# Fitting a minibinder to an actinomycete histone deacetylase

How do you hold on to a surface that is part charged and part greasy? Our site, on a histone deacetylase from Actinomycetes, sets helical arginines beside loops rich in proline and aromatic rings. A binder has to accommodate the charges, cover the nonpolar groups and compete with water for exposed backbone.

The target sequence: MTRVWYVSYGSNMHLDRFVRYLDLCRDPTPPAATRPLTIPGGVYLATESPIWGGGRAFYDPHLPRTTAARAYLITERQFGDVVAQEMYRAPGEDLDLRPALDTGRHALGPGRYETLLHLGDHDGHPALTFTAPWRAEDVEHTAPSAAYLTMLKEGLRAAHGWTVDRIAAYLAACTTFWTPEDIENL

The starting minibinder, 93 residues long: QKPSPLSKFDKREEAIYEIMKLFRDQNLKNAYMEVDRDDNGNLRVRIKRGKGFTKEILELLKEIVENLGFEVVIDDSDFDDDDDDDNYLIFTF

A model of the two together, with the target as the first chain:
């Protein structure tokens, strides 16, 4: 059974949230491992979240920053079923990961979380994430809601054990719409 | 009012989760939804229907969303069992 690291840089860094995605997978088995991970690139906030209001997180590997993430060791089938849910589609169809694994990047479509990225290998397993097909410089950035930032704060705390001031500094680098002080006080 | 960590992502996100669960449980592989908000801030879910999206499944979906405490407005003006598959069912809640 082939396994991959699903690398989450957004709200799925919170394990209890991610378990709900697994519950809808064909195989709901918990991840075989979880671990914090830092990857090159940056997170920016763009588009409009219908759930949270305001901007939502996208990863751009070309930004000259680092991204804090949480990696979950899951099967290829589980990863495909998670991707389907992010596209608002029924899980249950196999996803061919080989284009992304072979070339580093594969767009499943033009949508916001439909571009797969191969982030290298860790402990003998490929690491994968999904993001937008566009670059951070090519899209309007939008203010994230307080609720969404609070969820990201909690995920970063759970994944990395950072202090609140370190979390606030990290998130303030992701968005110009919030100061570190305001994020600390969420 | 500060949200508690795990109990605060619930009503609207829960509705979307339950709709995706219904798609899985009813084998609606060709159905997908588009989600945004209307001008009043209500969640608007547009489902591009395919074969297998029956009136019985529509009533199940309505019941699921209503049981979460929402009032549901359905626009099914183009709904017909024999009609073109390109029509959308619209739920606002």
């Amino acid at each position: 059974m082939t396994r991959v690291w699903y690398v989450s840089y957004g709200s799925n860094m919170h394990l209890d949230r991610f378990v709900r995605y697994l519950d809808l997978c064909r195989d709901p088995t918990p991840p075989a491992a979880t671990r914090p991970l830092t990857i090159p690139g940056g997170v920016y906030l763009a588009t409009e979240s219908p759930i949270w209001g305001g901007g939502r997180a996208f990863y751009d590997p070309h930004l000259p920053r680092t991204t804090a993430a949480r990696a979950y060791l899951i099967t290829e089938r589980q990863f495909g079923d998670v991707v389907a849910q992010e596209m608002y589609r029924a899980p249950g169809e196999d996803l061919d990961l080989r284009p992304a694994l072979d070339t580093g990047r594969h767009a499943l479509g033009p949508g916001r979380y439909e571009t797969l990225l191969h982030l290298g290998d860790h402990d003998g397993h490929p690491a994968l994430t999904f993001t937008a097909p566009w670059r951070a410089e090519d899209v309007e950035h939008t203010a994230p809601s307080a609720a969404y930032l609070t969820m990201l704060k909690e995920g970063l705390r759970a994944a990395h054990g950072w202090t609140v001031d370190r979390i606030a500094a990290y998130l303030a680098a992701c968005t110009t719409f919030w100061t570190p002080e305001d994020i600390e006080n969420l | 009012q500060k949200p508690s960590p795990l109990s605060k992502f619930d009503k609207r996100e829960e509705a979307i989760y339950e709709i995706m669960k219904l798609f899985r449980d009813q084998n609606l592989k060709n159905a997908y939804m588009e989600v945004d908000r209307d001008d009043n801030g209500n969640l608007r879910v547009r489902i591009k229907r395919g074969k297998g999206f029956t009136k019985e499944i529509l009533e199940l979906l309505k019941e699921i969303v209503e049981n979460l405490g929402f009032e549901v407005v359905i626009d099914d003006s183009d709904f017909d069992d024999d009609d073109d598959d390109d029509n959308y069912l619209i739920f606002t809640f």

All the structures and binding effects here are computed predictions, and none has been measured.

At the start, the binder's first helix lies across target R17, R20, L24 and Y88, while its first strand runs past target Y88 and P50. Each step makes a few changes to the running best, and they carry forward only if the prediction improves.

## 1. P5Y, K29F and L43T

The thing to know about P5Y, K29F and L43T is that together they weaken the predicted interaction. In the binder's loops, Y5 finds target T150, and F29 settles against target A90, G92 and E93. On the second strand, however, the smaller, more polar threonine nearly loses target P50. That loss may outweigh the gains, though we cannot separate the changes.

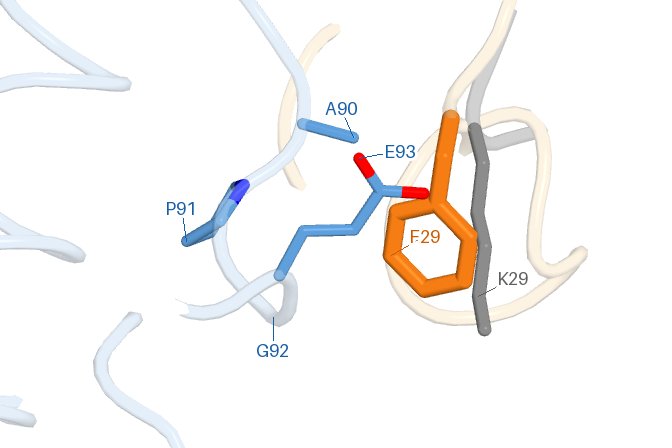
K29F beside target A90, G92 and E93, with the old side chain gray, the new one orange and target residues blue. These views use one predicted model apiece and draw its polar contacts as dashes; a bond that most other predictions lack is treated as absent in the text.

## 2. R24I, L28F and M33P

R24I, L28F and M33P appear to impair predicted binding severely. The variant cannot be placed reliably, so we have only the old contacts to go on. Binder R24 hydrogen-bonds to the backbone of target D23, loop residue L28 grazes target A90, and M33 pairs backbone to backbone with target Y88. Proline lacks an amide hydrogen and fits strands poorly, making M33P a plausible suspect.

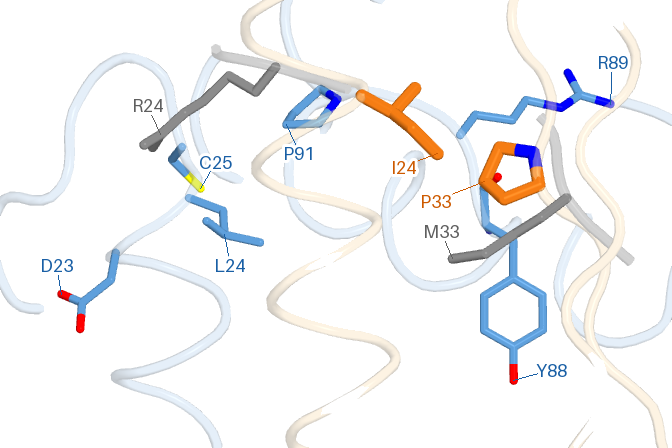
R24I and M33P laid onto the earlier pose, near target D23, L24, Y88 and P91.

## 3. R12V and M33S

Our note on R12V with M33S reads: probably a worse binder, by prediction. Binder position 12 only brushes target I51 either way. S33 keeps the backbone hydrogen bond to target Y88 but loses methionine's packing against that residue, which suggests the side chain matters too.

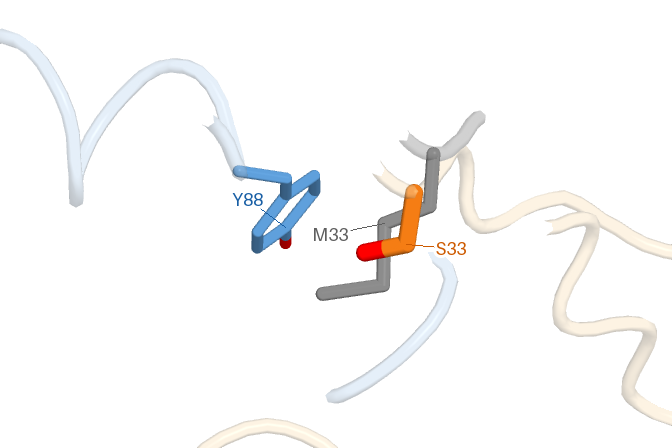
M33S next to target Y88.

## 4. K21M and R37H

The changes are K21M and R37H, and the predicted hold is looser. Yet the binder's M21 still rests on target L24, and H37 keeps both the packing and the backbone hydrogen bond at target P50. The contacts do not explain this result.

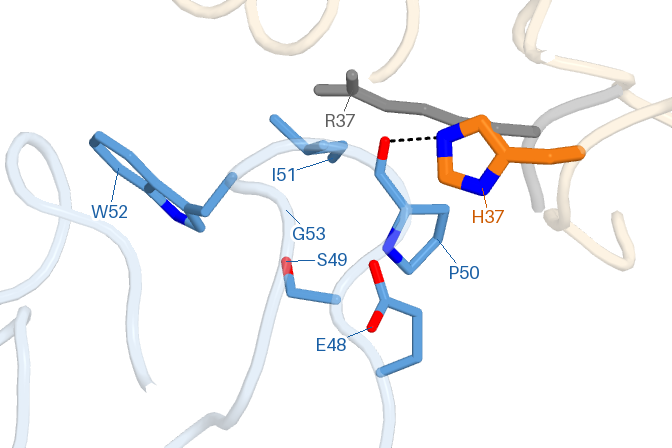
R37H beside the target stretch from E48 to G53.

## 5. E14S and L43Y

The thing to know about E14S with L43Y is that the modelled interaction stays about the same. Serine gives up the helix's salt bridge to target R20, but binder E13 picks that arginine up. Y43 keeps target P50, reaches G53 and hydrogen-bonds to E48. Gains and losses may cancel.

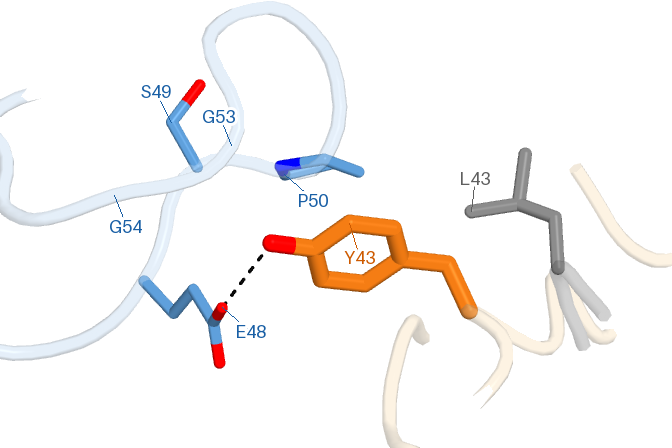
L43Y near target E48, P50 and G53, with the old binder laid onto the new pose.

## 6. E13M and F23L

E13M and F23L appear to impair computed binding. On the binder's helix, M13 trades a salt bridge with target R17 for nonpolar contact with I51 and W52. At position 23, leucine scarcely reaches target A90, where phenylalanine makes steady contact. Either loss could be responsible.

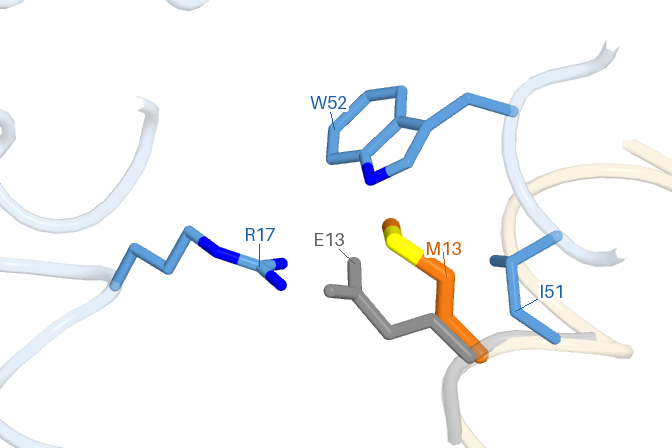
E13M among target R17, I51 and W52.

## 7. Y17M and R24M

We can mark Y17M with R24M as probably neutral for predicted binding. The binder's flexible M17 covers target R20 and L24, as tyrosine does, and adds Y21. M24 keeps target P91 but loses L24 and the hydrogen bond to the D23 backbone. That bond seems dispensable in this combination. The starting design remains the running best.

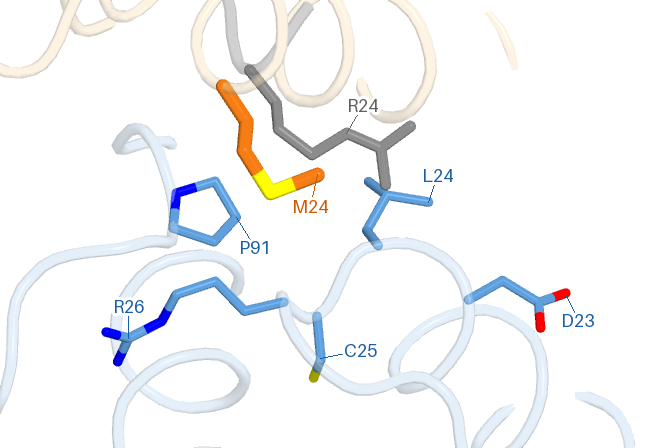
R24M near target D23, L24 and P91.

## 8. F9P and V35L

Make F9P and V35L, and the predicted hold is tighter. Binder position 9, early in the helix where proline is more easily tolerated, leaves target R17 and R20 for W52. Binder E13 now meets that tryptophan too. On the strand, the longer leucine keeps target P50 and Y88 and adds I51. Fuller coverage of this nonpolar loop is a likely explanation, with neither change isolated. Both enter the running best.

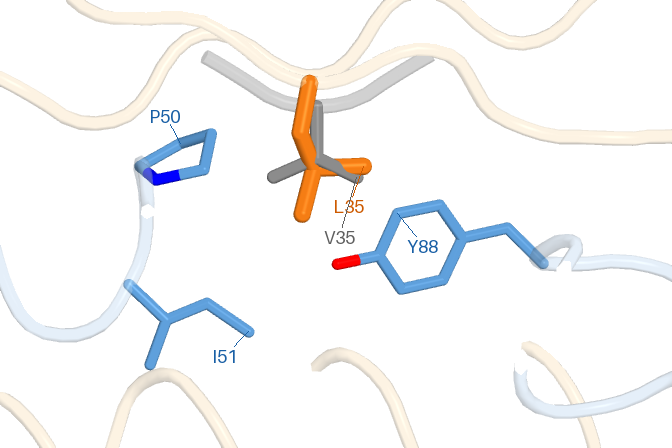
V35L with target P50, I51 and Y88.

## 9. M20L, R24K and R37K

What to know about M20L, R24K and R37K is that they leave the predicted interaction roughly where it is. Binder L20 keeps target Q85 and Y88 while exchanging L24 for R89. Both lysines still lie against the target, but neither reproduces arginine's hydrogen bonds to its backbone. Either those bonds contribute little, or the leucine compensates.

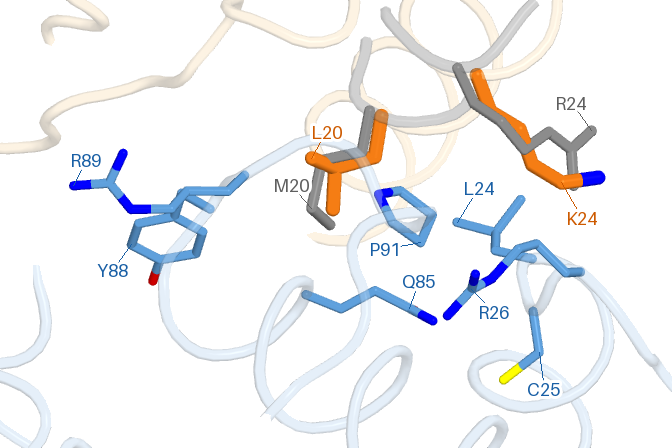
M20L and R24K near target L24, Q85, Y88, R89 and P91.

## 10. E13L, R24T and M33S

E13L, R24T and M33S appear to damage modelled binding badly, and no trustworthy placement emerges. The changes remove the charge that pairs with target R17, the arginine that bonds to the backbone of target D23 and L24, and the methionine lying against target Y88. Disturbing several attachments at once may be more than the interface can absorb.

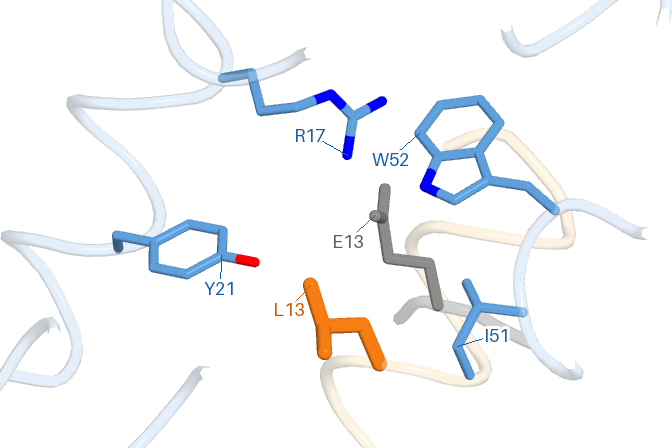
E13L with target R17, Y21, I51 and W52.

## 11. E14V and A31M

The predicted verdict on E14V with A31M: probably a worse binder. Valine cannot keep the salt bridge to target R20, and its branching suits a helix poorly. Loop residue M31, like alanine, only skims target R89 and A90. Binder L6 gains target H14, D16 and R17, but P9 slips off target W52 and R24 loses its bond to the target L24 backbone. Unlike in step 5, no replacement salt bridge appears, which may contribute.

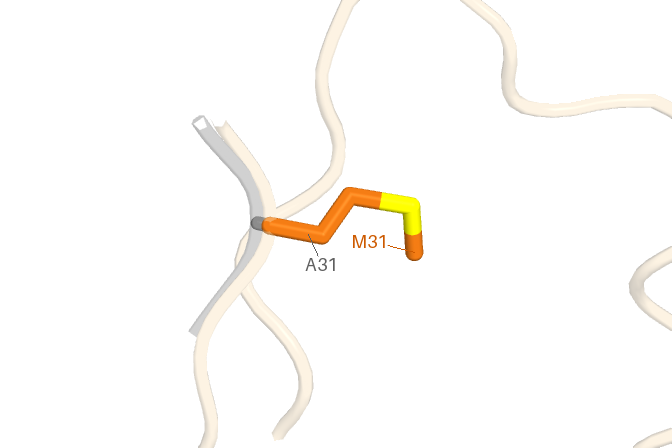
A31M, with no target residue close enough to be drawn.

## 12. Y17E, R24M and L35V

Now take Y17E, R24M and L35V. The effect on the computed hold: much looser. Binder E17 and E13 form salt bridges with target R20, while E14 loses its own. M24 forfeits the backbone hydrogen bonds, and the return to V35 gives up target I51. Since R24M is tolerated in step 7, suspicion leans toward the crowded acids and the shorter strand residue.

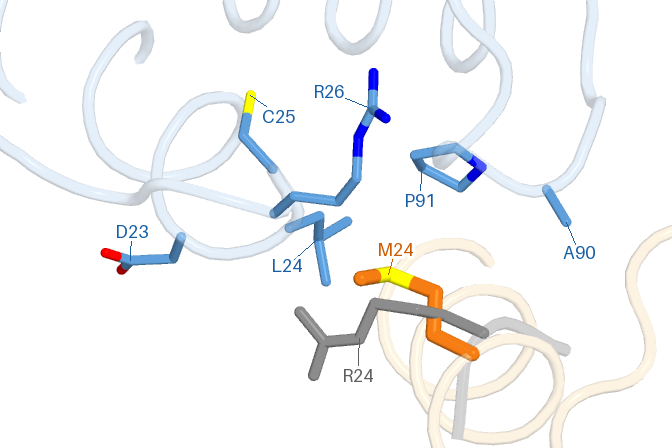
R24M beside target D23, L24, A90 and P91.

## 13. E14R, I16W and A31F

The point about E14R, I16W and A31F is that they are predicted to weaken the interaction. Binder R14 puts a positive charge near target R20. The bulky W16 contacts target I51 instead of Y88, binder M20 loses target Q85 and Y88, and F31 finds no stable partner. Repulsion and disrupted packing plausibly outweigh new links from binder E13 to target R20 and from binder Y17 to target D23.

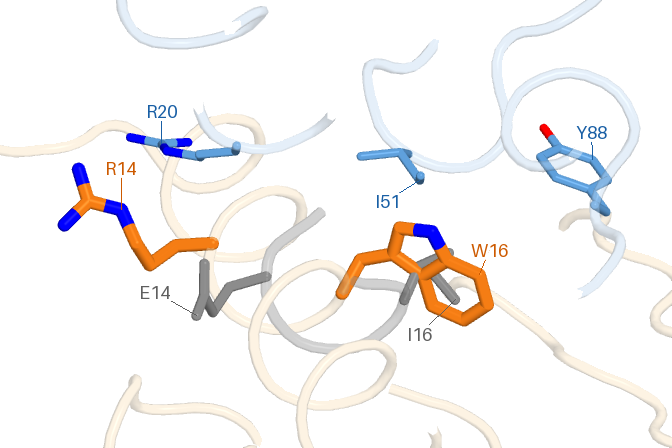
I16W and E14R with target R20, I51 and Y88.

## 14. E18N, M20L and D78N

E18N, M20L and D78N appear to improve predicted binding. Binder L20 again sits against target Q85, Y88 and R89. This time binder A31 gains a backbone hydrogen bond with target A90, although R24 loses its bond to target L24. Neither asparagine, on the helix at 18 or in a loop at 78, makes lasting target contact. Leucine may seat the binder better, but step 9 shows no net gain with it, and removing negative charge could also matter. All three changes join the running best.

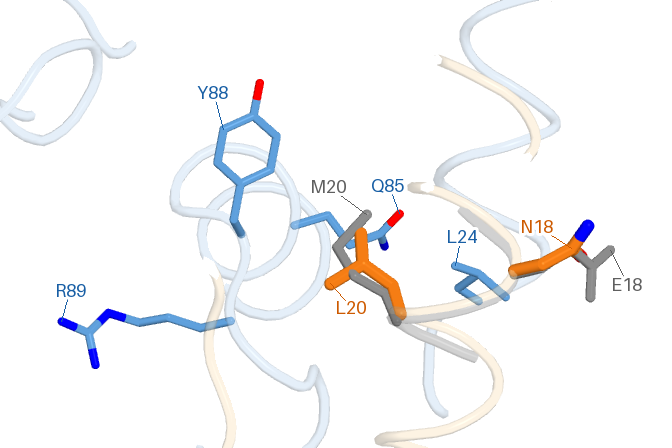
M20L and E18N, with target L24, Q85, Y88 and R89.

## 15. R24K and R37P

For R24K with R37P, the prediction reads: probably a poorer binder. K24 stays against target L24 and P91 without bonding to the D23 backbone. Proline at strand position 37 loses the packing on target P50 and the hydrogen bonds to the P50 and I51 backbone. Releasing that loop may be the cost.

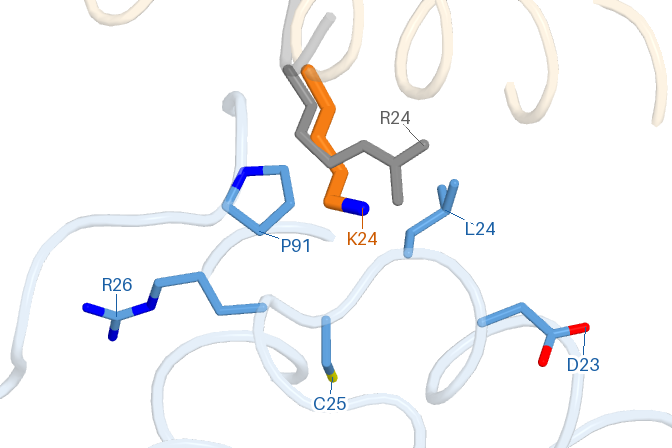
R24K near target D23, L24 and P91.

## 16. S7T, R24K and R37P

With S7T, R24K and R37P, the expected hold is neither noticeably tighter nor looser. The arginines' hydrogen bonds go, as do binder A31's bond to target A90 and L35's contact with target I51. Here, though, P37 rests on target P50, binder K2 reaches target W178, and P3 meets target G53 and G54. These contacts may compensate. Only S7T distinguishes this variant from step 15, and that loop residue has no steady target contact, so any effect is presumably indirect.

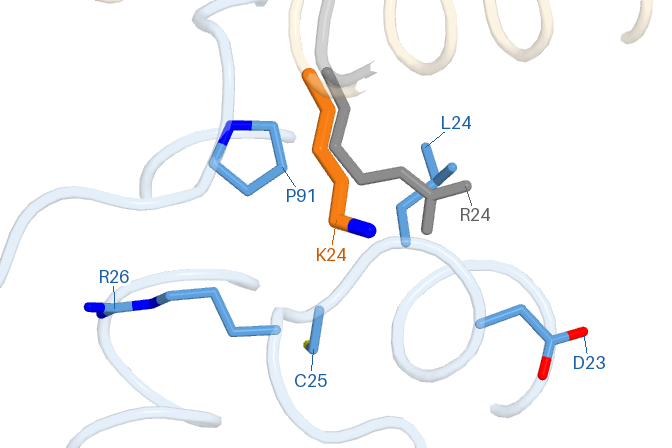
R24K with target D23 through R26 and P91.

## What this target wants

The overall best is the design from step 14. It carries F9P, E18N, M20L, V35L and D78N, has a confidently modelled interface, and is predicted to bind far better than the start.

Its sequence: QKPSPLSKPDKREEAIYNILKLFRDQNLKNAYMELDRDDNGNLRVRIKRGKGFTKEILELLKEIVENLGFEVVIDDSNFDDDDDDDNYLIFTF

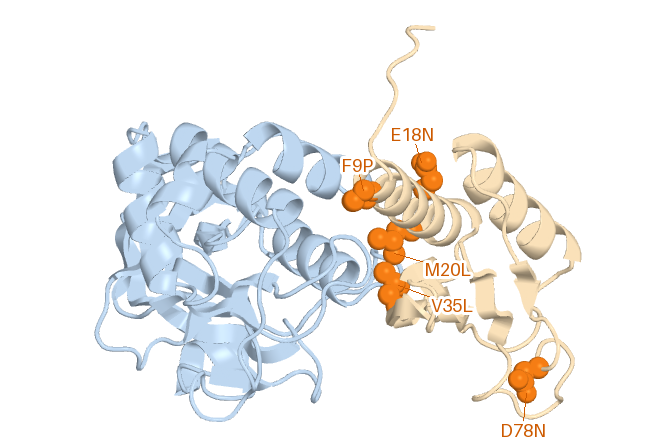
The final complex, with the target pale blue, the binder pale orange and side chains that differ from the start as orange spheres.

The predictions favor nonpolar coverage of the target's loops: binder P9 on target W52, L35 across target P50, I51 and Y88, and binder I16, L20 and M33 around target Y88. Binder positions 31 and 33 add backbone pairing with target A90 and Y88. Position 43 seems to suit leucine or tyrosine, both large enough to reach target P50.

Facing target R17 and R20, they favor glutamates at binder positions 13 and 14, beside an uncharged tyrosine or methionine at 17. Arginines at binder positions 24 and 37 supply hydrogen bonds to the target backbone, although some combinations do about as well without them.

Because the changes come in groups, the warnings remain inferences. The predictions disfavor designs with serine or proline at binder position 33, nonpolar replacements for the glutamates at 13 and 14, a positive charge at 14, another acid at 17, or extra bulk at 16 and 31.